Designing a nanobody against a Flavobacteriaceae response regulator receiver domain-containing protein

This site on the target mixes greasy helical side chains with acidic and basic ones. A binder faces the problem of covering the nonpolar surface without stranding nearby charges away from water.

Target sequence: MKINYMLIDDREIDLFINQKIIEKFSTESNFKTFTKAKLALEYLDSLDNQASLESMFFPDIILLDINMPEMNGFQFLNKFSELNSEKLNTIKIYMLSSTTNLKDIIDAEQHSACSGFIDKPLSVRRIQQITQEFVLD

Starting nanobody: QWQLVESGGGLVQAGGSLRLSCTASGFVSNFILTGWYRQTAGNEREWVAFIILEDIIVYADSVKGRFTISRDNAKNTVYLQMNSLKPEDTAVYYCAAALQGEYSLSWGQGTPVTVSS

Here is the predicted structure of the unmutated complex.
């Protein structure tokens, strides 16, 4: 079973690193990447408004960087929640950060649209943790 | 404060081999990524091979099976062994590295490689 990952990070090098790590430890994966949070949000909104999703990439997991210009990860989460979509509620969103800021961890864990917080760099253990729900169904 | 120093480029005939070296000067540790980009004339830099998190090795499809990346931690040096070289491999090769916790690449000055037919 392939897992659809959406990666959102303003830094192309981080998108590259995260994708290669996931590809190494996940047997089958599909990716869609964005360097601008606003464009990612527009894409997700278009999925919600489509009458048919037959050929559309629908993410199972979003890995969302916190520190981005123009729209940071928490602003993205708030806008995502404002879409108030039953379709999009199935998506698991994990926030990524290279810092161990306790406030960000607490804020991510308390946000209803957020499934968790992950320290960069990604590890095999973290990838296994976020994908194990998909194995159990 | 620290820098990447490349060597090993040059002229080689198609089918031949070269070994590129890149040494990080200064006290540096915790690289999340080290490796190589290349740039052909008039084009964007393209990635070639990287070591990620010390032991995850990735290659671009165009070089798989011909190029090997390795690292000597005692010398703080990363190597690119290039075998079965083709004229299409002609480029300036740049060493690149990123420290854990920093979000930008540091670059060497580049070492030109020319593969003649």
């Amino acid at each position: 079973m392939k897992i659809n990952y959406m990666l959102i990070d303003d830094r192309e090098i981080d998108l590259f690193i995260n994708q290669k790590i996931i590809e190494k430890f996940s047997t089958e994966s599909n990716f869609k990447t964005f360097t601008k949070a606003k464009l990612a949000l527009e894409y997700l909104d278009s999925l919600d408004n489509q009458a048919s999703l037959e050929s559309m990439f629908f993410p199972d997991i979003i890995l969302l960087d916190i520190n981005m210009p123009e729209m940071n990860g928490f602003q993205f989460l708030n806008k995502f929640s404002e879409l108030n979509s039953e379709k999009l509620n199935t998506i698991k969103i994990y926030m990524l950060s290279s810092t161990t800021n306790l406030k960000d961890i607490i804020d991510a864990e308390q946000h209803s649209a957020c499934s968790g917080f992950i320290d960069k760099p990604l590890s095999v253990r973290r990838i296994q943790q976020i994908t194990q729900e998909f194995v159990l169904d | 404060q620290w820098q990447l120093v490349e060597s090993g480029g040059g002229l080689v005939q198609a089918g031949g081999s070269l070994r590129l070296s890149c040494t990080a000067s200064g006290f540096v540790s915790n690289f999340i990524l080290t490796g190589w980009y290349r740039q052909t004339a008039g084009n964007e830099r393209e990635w070639v091979a990287f070591i990620i998190l010390e032991d995850i090795i990735v290659y671009a499809d165009s070089v798989k099976g011909r190029f090997t990346i390795s690292r000597d931690n005692a010398k703080n040096t990363v190597y690119l062994q290039m075998n079965s070289l083709k004229p299409e491999d002609t480029a300036v090769y740049y060493c690149a590295a990123a420290l854990q916790g920093e979000y930008s690449l540091s670059w060497g000055q580049g070492t030109p490689v020319t593969v003649s037919s």

Numbering runs sequentially along each chain and follows no antibody scheme. All structures and changes in binding here come from computation, not experiment.

At the start, the binder's CDR1 and CDR2 loops and framework Trp47 cover target Ile13, Phe16, Ile17, Lys20, Ile21, Lys24, Phe25 and Pro121, while CDR3 meets target Arg11 and Ile13. Every mutation is in the binder, and each mutant is built on and compared with the best design so far, called the reference.

1. Q: Gly101 in CDR3 has no lasting contact with the target. What does p.Gly101Ser do?

A: Computed binding goes up, and this mutant becomes the reference. Serine makes no lasting contact either, so contacts do not explain the gain. It may restrain the loop.

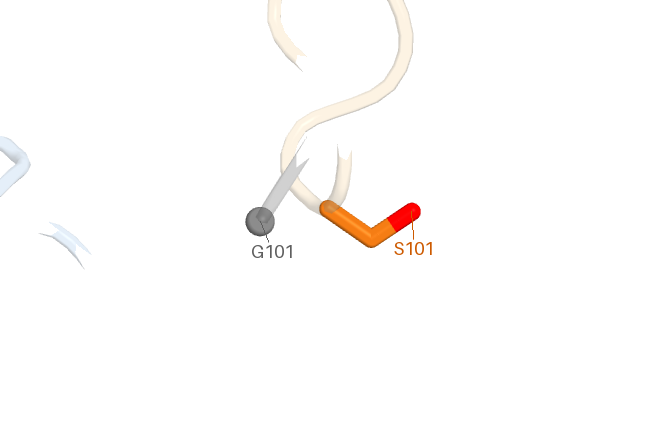
The site of p.Gly101Ser, with the old residue gray and the new orange; target residues, blue in close-ups, are too distant to appear. In every panel, a dashed line is a polar contact in that particular model; some don't hold up in repeat predictions, and the text doesn't count them.

2. Q: Glu102 grazes target Arg11, while Tyr103 makes a backbone hydrogen bond to it and lies against target Asp14 and Ile17. How does p.Glu102Gln with p.Tyr103Lys fare?

A: Computed binding is about level, and the reference stays. The pose shifts: Gln102 hydrogen-bonds through its backbone to target Arg11, and Lys103 forms a salt bridge with target Asp10. Lost CDR2 contacts with target Ile21 and Phe25 may offset these gains.

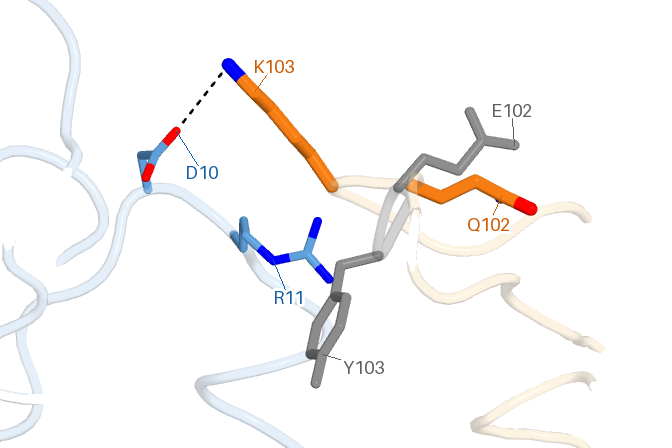
Mutations p.Glu102Gln and p.Tyr103Lys beside target Asp10 and Arg11, with the old binder overlaid on the new pose.

3. Q: Thr34 in CDR1 does not steadily touch the target. Does p.Thr34Met matter?

A: The mutant is about as likely to bind, by the model, and is not kept. Binder Gln100 now rests on target Pro121, but methionine finds no partner, which probably explains the indifference.

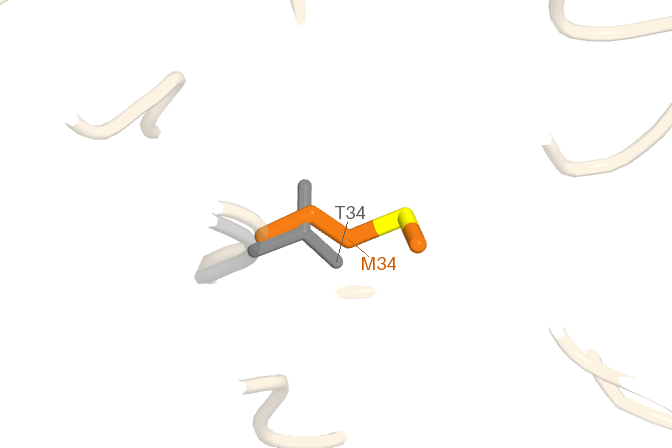
The site of p.Thr34Met, with no target residue near enough to draw.

4. Q: Ile32 in CDR1 touches target Ile17 and Pro121, and Tyr103 meets target Arg11, Asp14 and Ile17. What follows from p.Ile32Thr with p.Tyr103Arg?

A: The pair is expected to reduce affinity greatly and is dropped. No reliable bound arrangement emerges. Smaller, polar threonine may cover the nonpolar patch poorly, though its effect is not isolated.

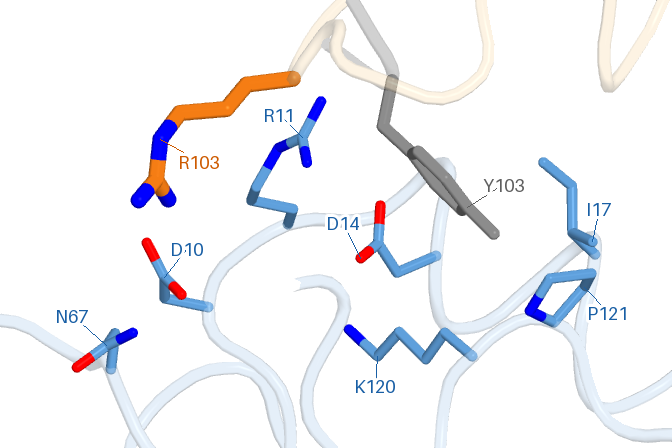
Mutation p.Tyr103Arg, overlaid on the earlier pose, near target Asp10, Arg11, Asp14 and Ile17.

5. Q: Ile52 in CDR2 sits against target Ile17, Lys20 and Ile21, and Tyr103 against target Arg11, Asp14 and Ile17. What about p.Ile52Leu with p.Tyr103Leu?

A: Computed binding falls steeply, so the reference stands. The model cannot place the binder with confidence. Both replacements are hydrophobic, suggesting that shape matters, but either could be responsible.

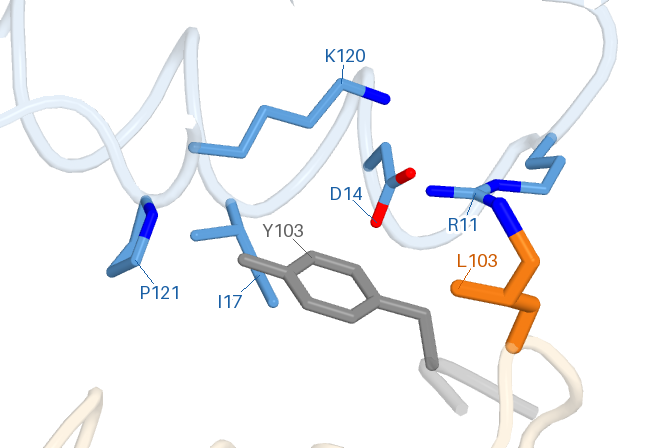
Mutation p.Tyr103Leu with target Arg11, Asp14 and Ile17.

6. Q: Gln100 in CDR3 just brushes target Pro121. What is the effect of p.Gln100Ser?

A: Expected affinity hardly moves, and the reference is unchanged. Serine has no persistent contact, so the glutamine's light touch probably contributes little.

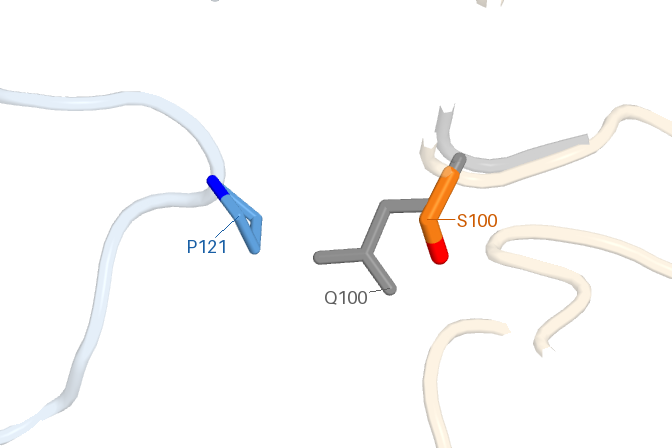
Mutation p.Gln100Ser beside target Pro121.

7. Q: In CDR3, Ala98 has no regular partner and Ser104 only skims target Arg11. How does p.Ala98Lys with p.Ser104Asp compare?

A: This mutant is much more likely to bind, by the model, and becomes the reference. Lys98 lies against target Ile13 and forms a salt bridge with target Asp14, while Asp104 forms one with target Arg11. Binder Tyr103 leaves target Asp14 and Ile17. Matching the charges beside the nonpolar patch probably drives the gain, though neither mutation can be credited alone.

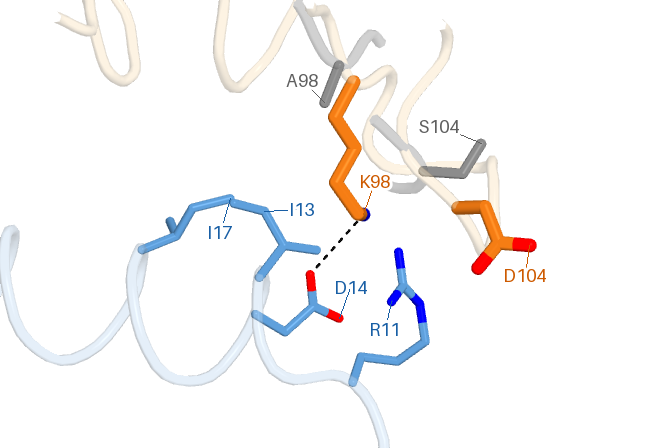
Mutations p.Ala98Lys and p.Ser104Asp with target Arg11, Ile13, Asp14 and Ile17.

8. Q: In CDR2, Leu53 contacts target Ile21 and Pro121, and Val58 contacts target Phe16 and Lys20. What do p.Leu53Tyr and p.Val58Leu bring?

A: Computed binding goes down sharply, and both are discarded. Tyr53 keeps only target Pro121, and Leu58 trades target Phe16 for Lys24. CDR1 also loses contacts with target Ile13 and Ile17, so the added bulk may unsettle the wider interface.

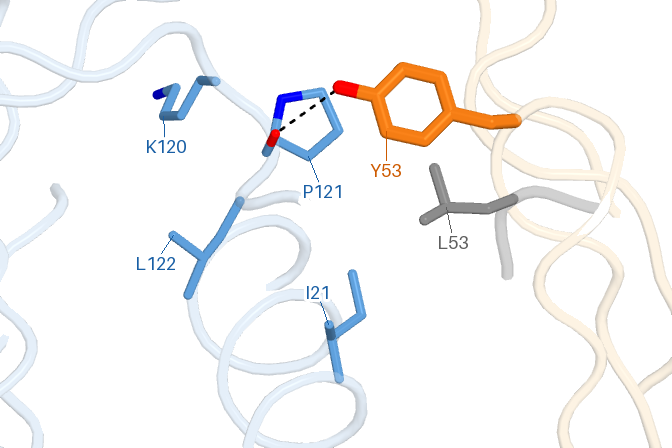
Mutation p.Leu53Tyr among target Ile21, Lys120, Pro121 and Leu122.

9. Q: Leu53 spans target Ile21 and Pro121. What happens with p.Leu53Arg?

A: A large loss of affinity is expected, so leucine stays. Arginine retains target Pro121 and hydrogen-bonds to the backbone of target Leu122, but leaves target Ile21. A long, charged side chain seems ill suited to this nonpolar spot.

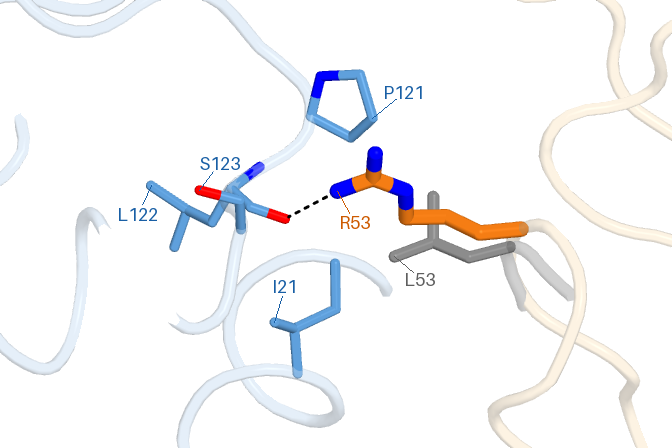
Mutation p.Leu53Arg near target Ile21, Pro121, Leu122 and Ser123.

10. Q: Again starting from leucine against target Ile21 and Pro121, what does p.Leu53Tyr do alone?

A: By the model, the mutant is far less likely to bind, and it is set aside. Tyrosine touches both partners, yet binder Leu33 loses target Ile13 and binder Ile52 loses target Phe16. The ring may fit only at its neighbours' expense, which could also account for mutant 8.

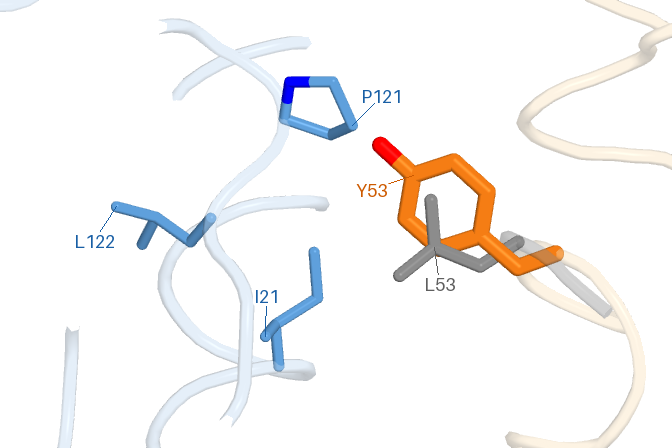
Mutation p.Leu53Tyr with target Ile21, Pro121 and Leu122.

11. Q: Val58 rests on target Phe16 and Lys20, while Tyr103 now hydrogen-bonds to target Asp10 and leans on target Arg11. How does p.Val58Tyr with p.Tyr103Gln fare?

A: Computed binding goes down, and the reference holds. Tyr58 hydrogen-bonds to the backbone of target Lys20 and Lys24, and Gln103 to target Arg11. These bonds may not repay the lost contacts with target Asp10, Ile13, Phe16 and Ile21.

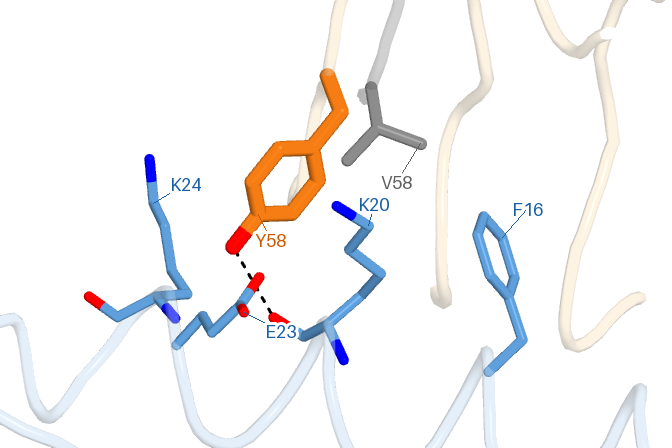
Mutation p.Val58Tyr beside target Phe16, Lys20, Glu23 and Lys24.

12. Q: Leu33 covers target Ile13 and Ile17, Asp104 pairs with target Arg11, and Leu105 touches target Ile13. What comes of p.Leu33Gln, p.Asp104Tyr and p.Leu105Ile?

A: Together they are expected to reduce affinity severely, and none is kept. The complex is too uncertain to assign contacts. Removing the acid and putting an amide against isoleucines are both plausible causes.

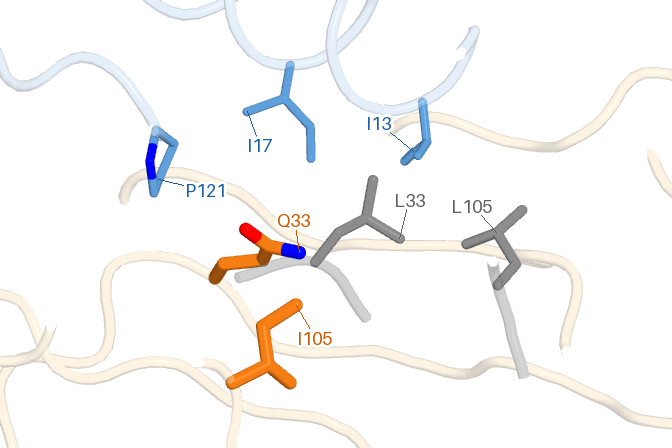
Mutations p.Leu33Gln and p.Leu105Ile with target Ile13, Ile17 and Pro121.

13. Q: Gln100 lightly touches target Ser98, Lys120 and Pro121, Glu102 has no stable partner, and Tyr103 meets target Asp10 and Arg11. What do p.Gln100Ser, p.Glu102Gln and p.Tyr103Arg do?

A: They are expected to enhance affinity, and all enter the reference. Ser100 makes a backbone hydrogen bond to target Ser98, while Gln102 stays free. Arg103 forms a salt bridge with target Asp10 and a backbone hydrogen bond to target Arg11, despite the latter's like charge. Binder Phe50 also reaches target Ile13. The new ion pair may outweigh the repulsion, but the individual contributions are unresolved.

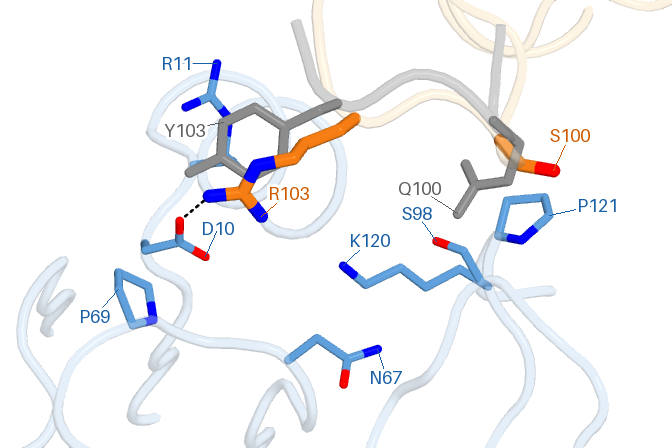
Mutations p.Tyr103Arg and p.Gln100Ser near target Asp10, Arg11, Ser98 and Pro121.

14. Q: Asp55 in CDR2 grazes target Lys24. Does p.Asp55Glu change anything?

A: Computed binding is essentially unchanged, and aspartate remains. Glutamate brushes target Phe25 instead, suggesting a peripheral position where either acid serves.

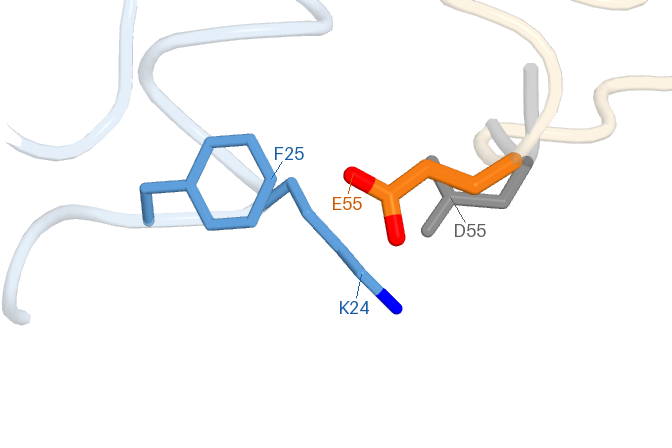
Mutation p.Asp55Glu beside target Lys24 and Phe25.

15. Q: Phe50 contacts target Ile13 and Phe16; Ile56, target Lys20, Ile21 and Lys24; and Val58, target Phe16 and Lys20. What about p.Phe50Leu, p.Ile56Tyr and p.Val58Gln?

A: Binding becomes much less likely, by the model, and the reference stays. Leu50 loses target Ile13, Tyr56 loses target Ile21, and Gln58 loses target Phe16. Thinner hydrophobic coverage is the likely cause, with no single mutation to blame on this evidence.

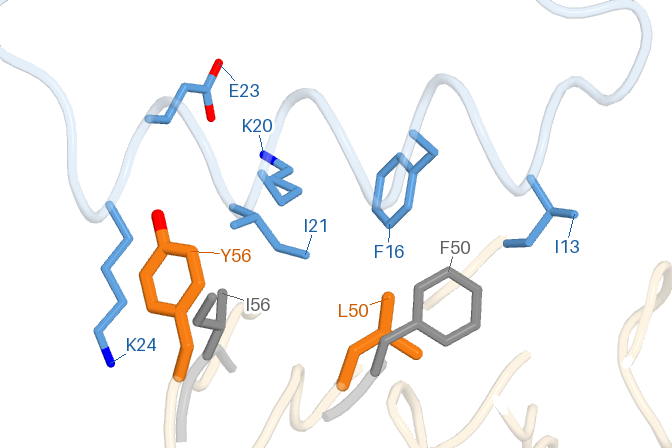
Mutations p.Ile56Tyr and p.Phe50Leu along target Ile13, Phe16, Lys20, Ile21 and Lys24.

16. Q: Asp104 has its salt bridge to target Arg11, and Leu105 lies on target Ile13. What results from p.Asp104Trp with p.Leu105Tyr?

A: Computed binding drops a long way, and neither is retained. Each ring touches its predecessor's partner, but the salt bridge is gone. Contact alone apparently cannot replace charge pairing, although the bulk of Tyr105 may contribute.

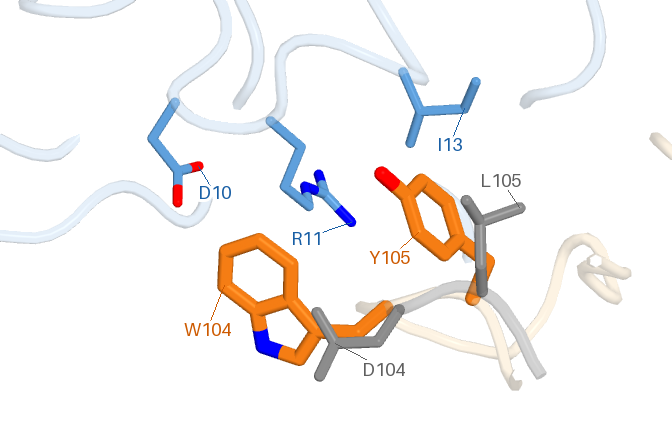
Mutations p.Asp104Trp and p.Leu105Tyr with target Asp10, Arg11 and Ile13.

17. Q: Leu33 touches target Ile13 and Ile17; Leu53, target Ile21 and Pro121; and Ile56, target Lys20, Ile21 and Lys24. How do p.Leu33Val, p.Leu53Val and p.Ile56Val compare?

A: The set is expected to reduce affinity and is not adopted. Val56 keeps its partners and adds target Phe25, but Val33 loses target Ile13 and Val53 loses target Ile21. Valine is probably too short to replace these leucines.

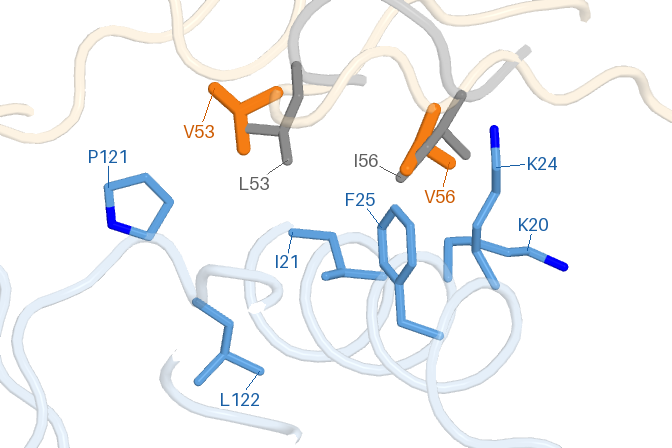
Mutations p.Ile56Val and p.Leu53Val near target Lys20, Ile21, Lys24, Phe25 and Pro121.

18. Q: Ile52 nestles among target Phe16, Ile17, Lys20 and Ile21, and Ile56 meets target Lys20, Ile21 and Lys24. What do p.Ile52Asp and p.Ile56Phe do?

A: The model finds this mutant far less likely to bind, and the reference stands. It yields no dependable complex. Burying an acid among nonpolar groups is probably costly, though the ring at 56 may also interfere.

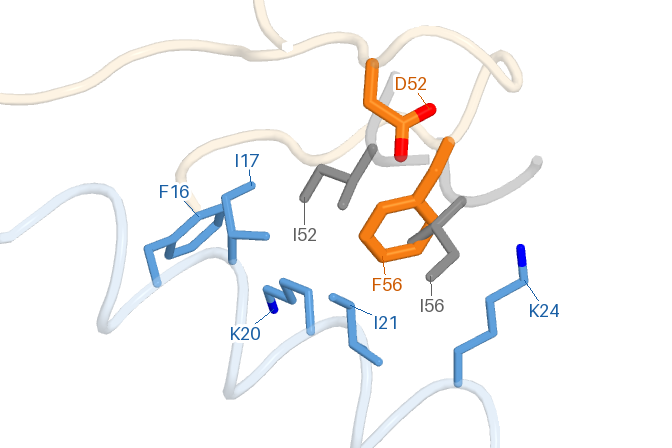
Mutations p.Ile56Phe and p.Ile52Asp with target Phe16, Ile17, Lys20, Ile21 and Lys24.

The best design overall is mutant 13, carrying p.Ala98Lys, p.Gln100Ser, p.Gly101Ser, p.Glu102Gln, p.Tyr103Arg and p.Ser104Asp, all in CDR3. Its computed binding is far above that of the start, and its interface is predicted with confidence.

Final sequence: QWQLVESGGGLVQAGGSLRLSCTASGFVSNFILTGWYRQTAGNEREWVAFIILEDIIVYADSVKGRFTISRDNAKNTVYLQMNSLKPEDTAVYYCAAKLSSQRDLSWGQGTPVTVSS

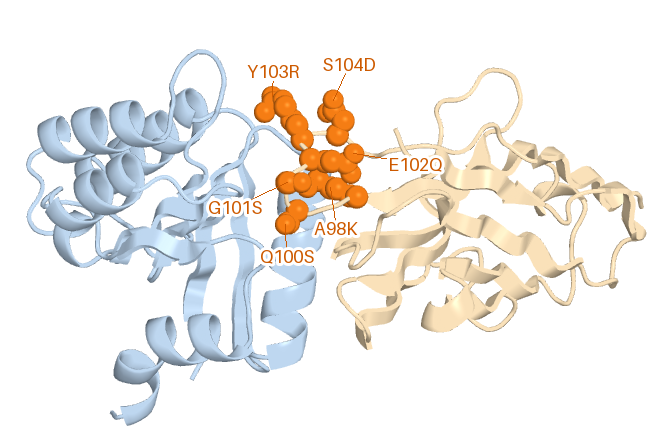
The whole final complex, with the target pale blue, the binder pale orange and side chains that differ from the start as orange spheres.

The predictions favor a closely fitted hydrophobic surface bordered by complementary charges. Binder Ile32, Leu33, Trp47, Phe50, Ile52, Leu53, Ile56, Val58 and Leu105 cover the target's helical face and Pro121, with aromatics at 47 and 50 and branched aliphatic side chains elsewhere. The evidence is clearest at 53, where leucine is strongly preferred to tyrosine or arginine. Other preferences on this surface rest on contacts or combined mutations.

In CDR3, the predictions favor lysine at 98 for target Asp14, aspartate at 104 for target Arg11 and, less certainly, arginine at 103 for target Asp10. Serine is preferred to glycine at 101, while the mutations tried at 34 and 55 make little difference. The models argue against crowding, shortening or adding charge to the hydrophobic surface, giving up its contacts for hydrogen bonds, or removing the acid at 104.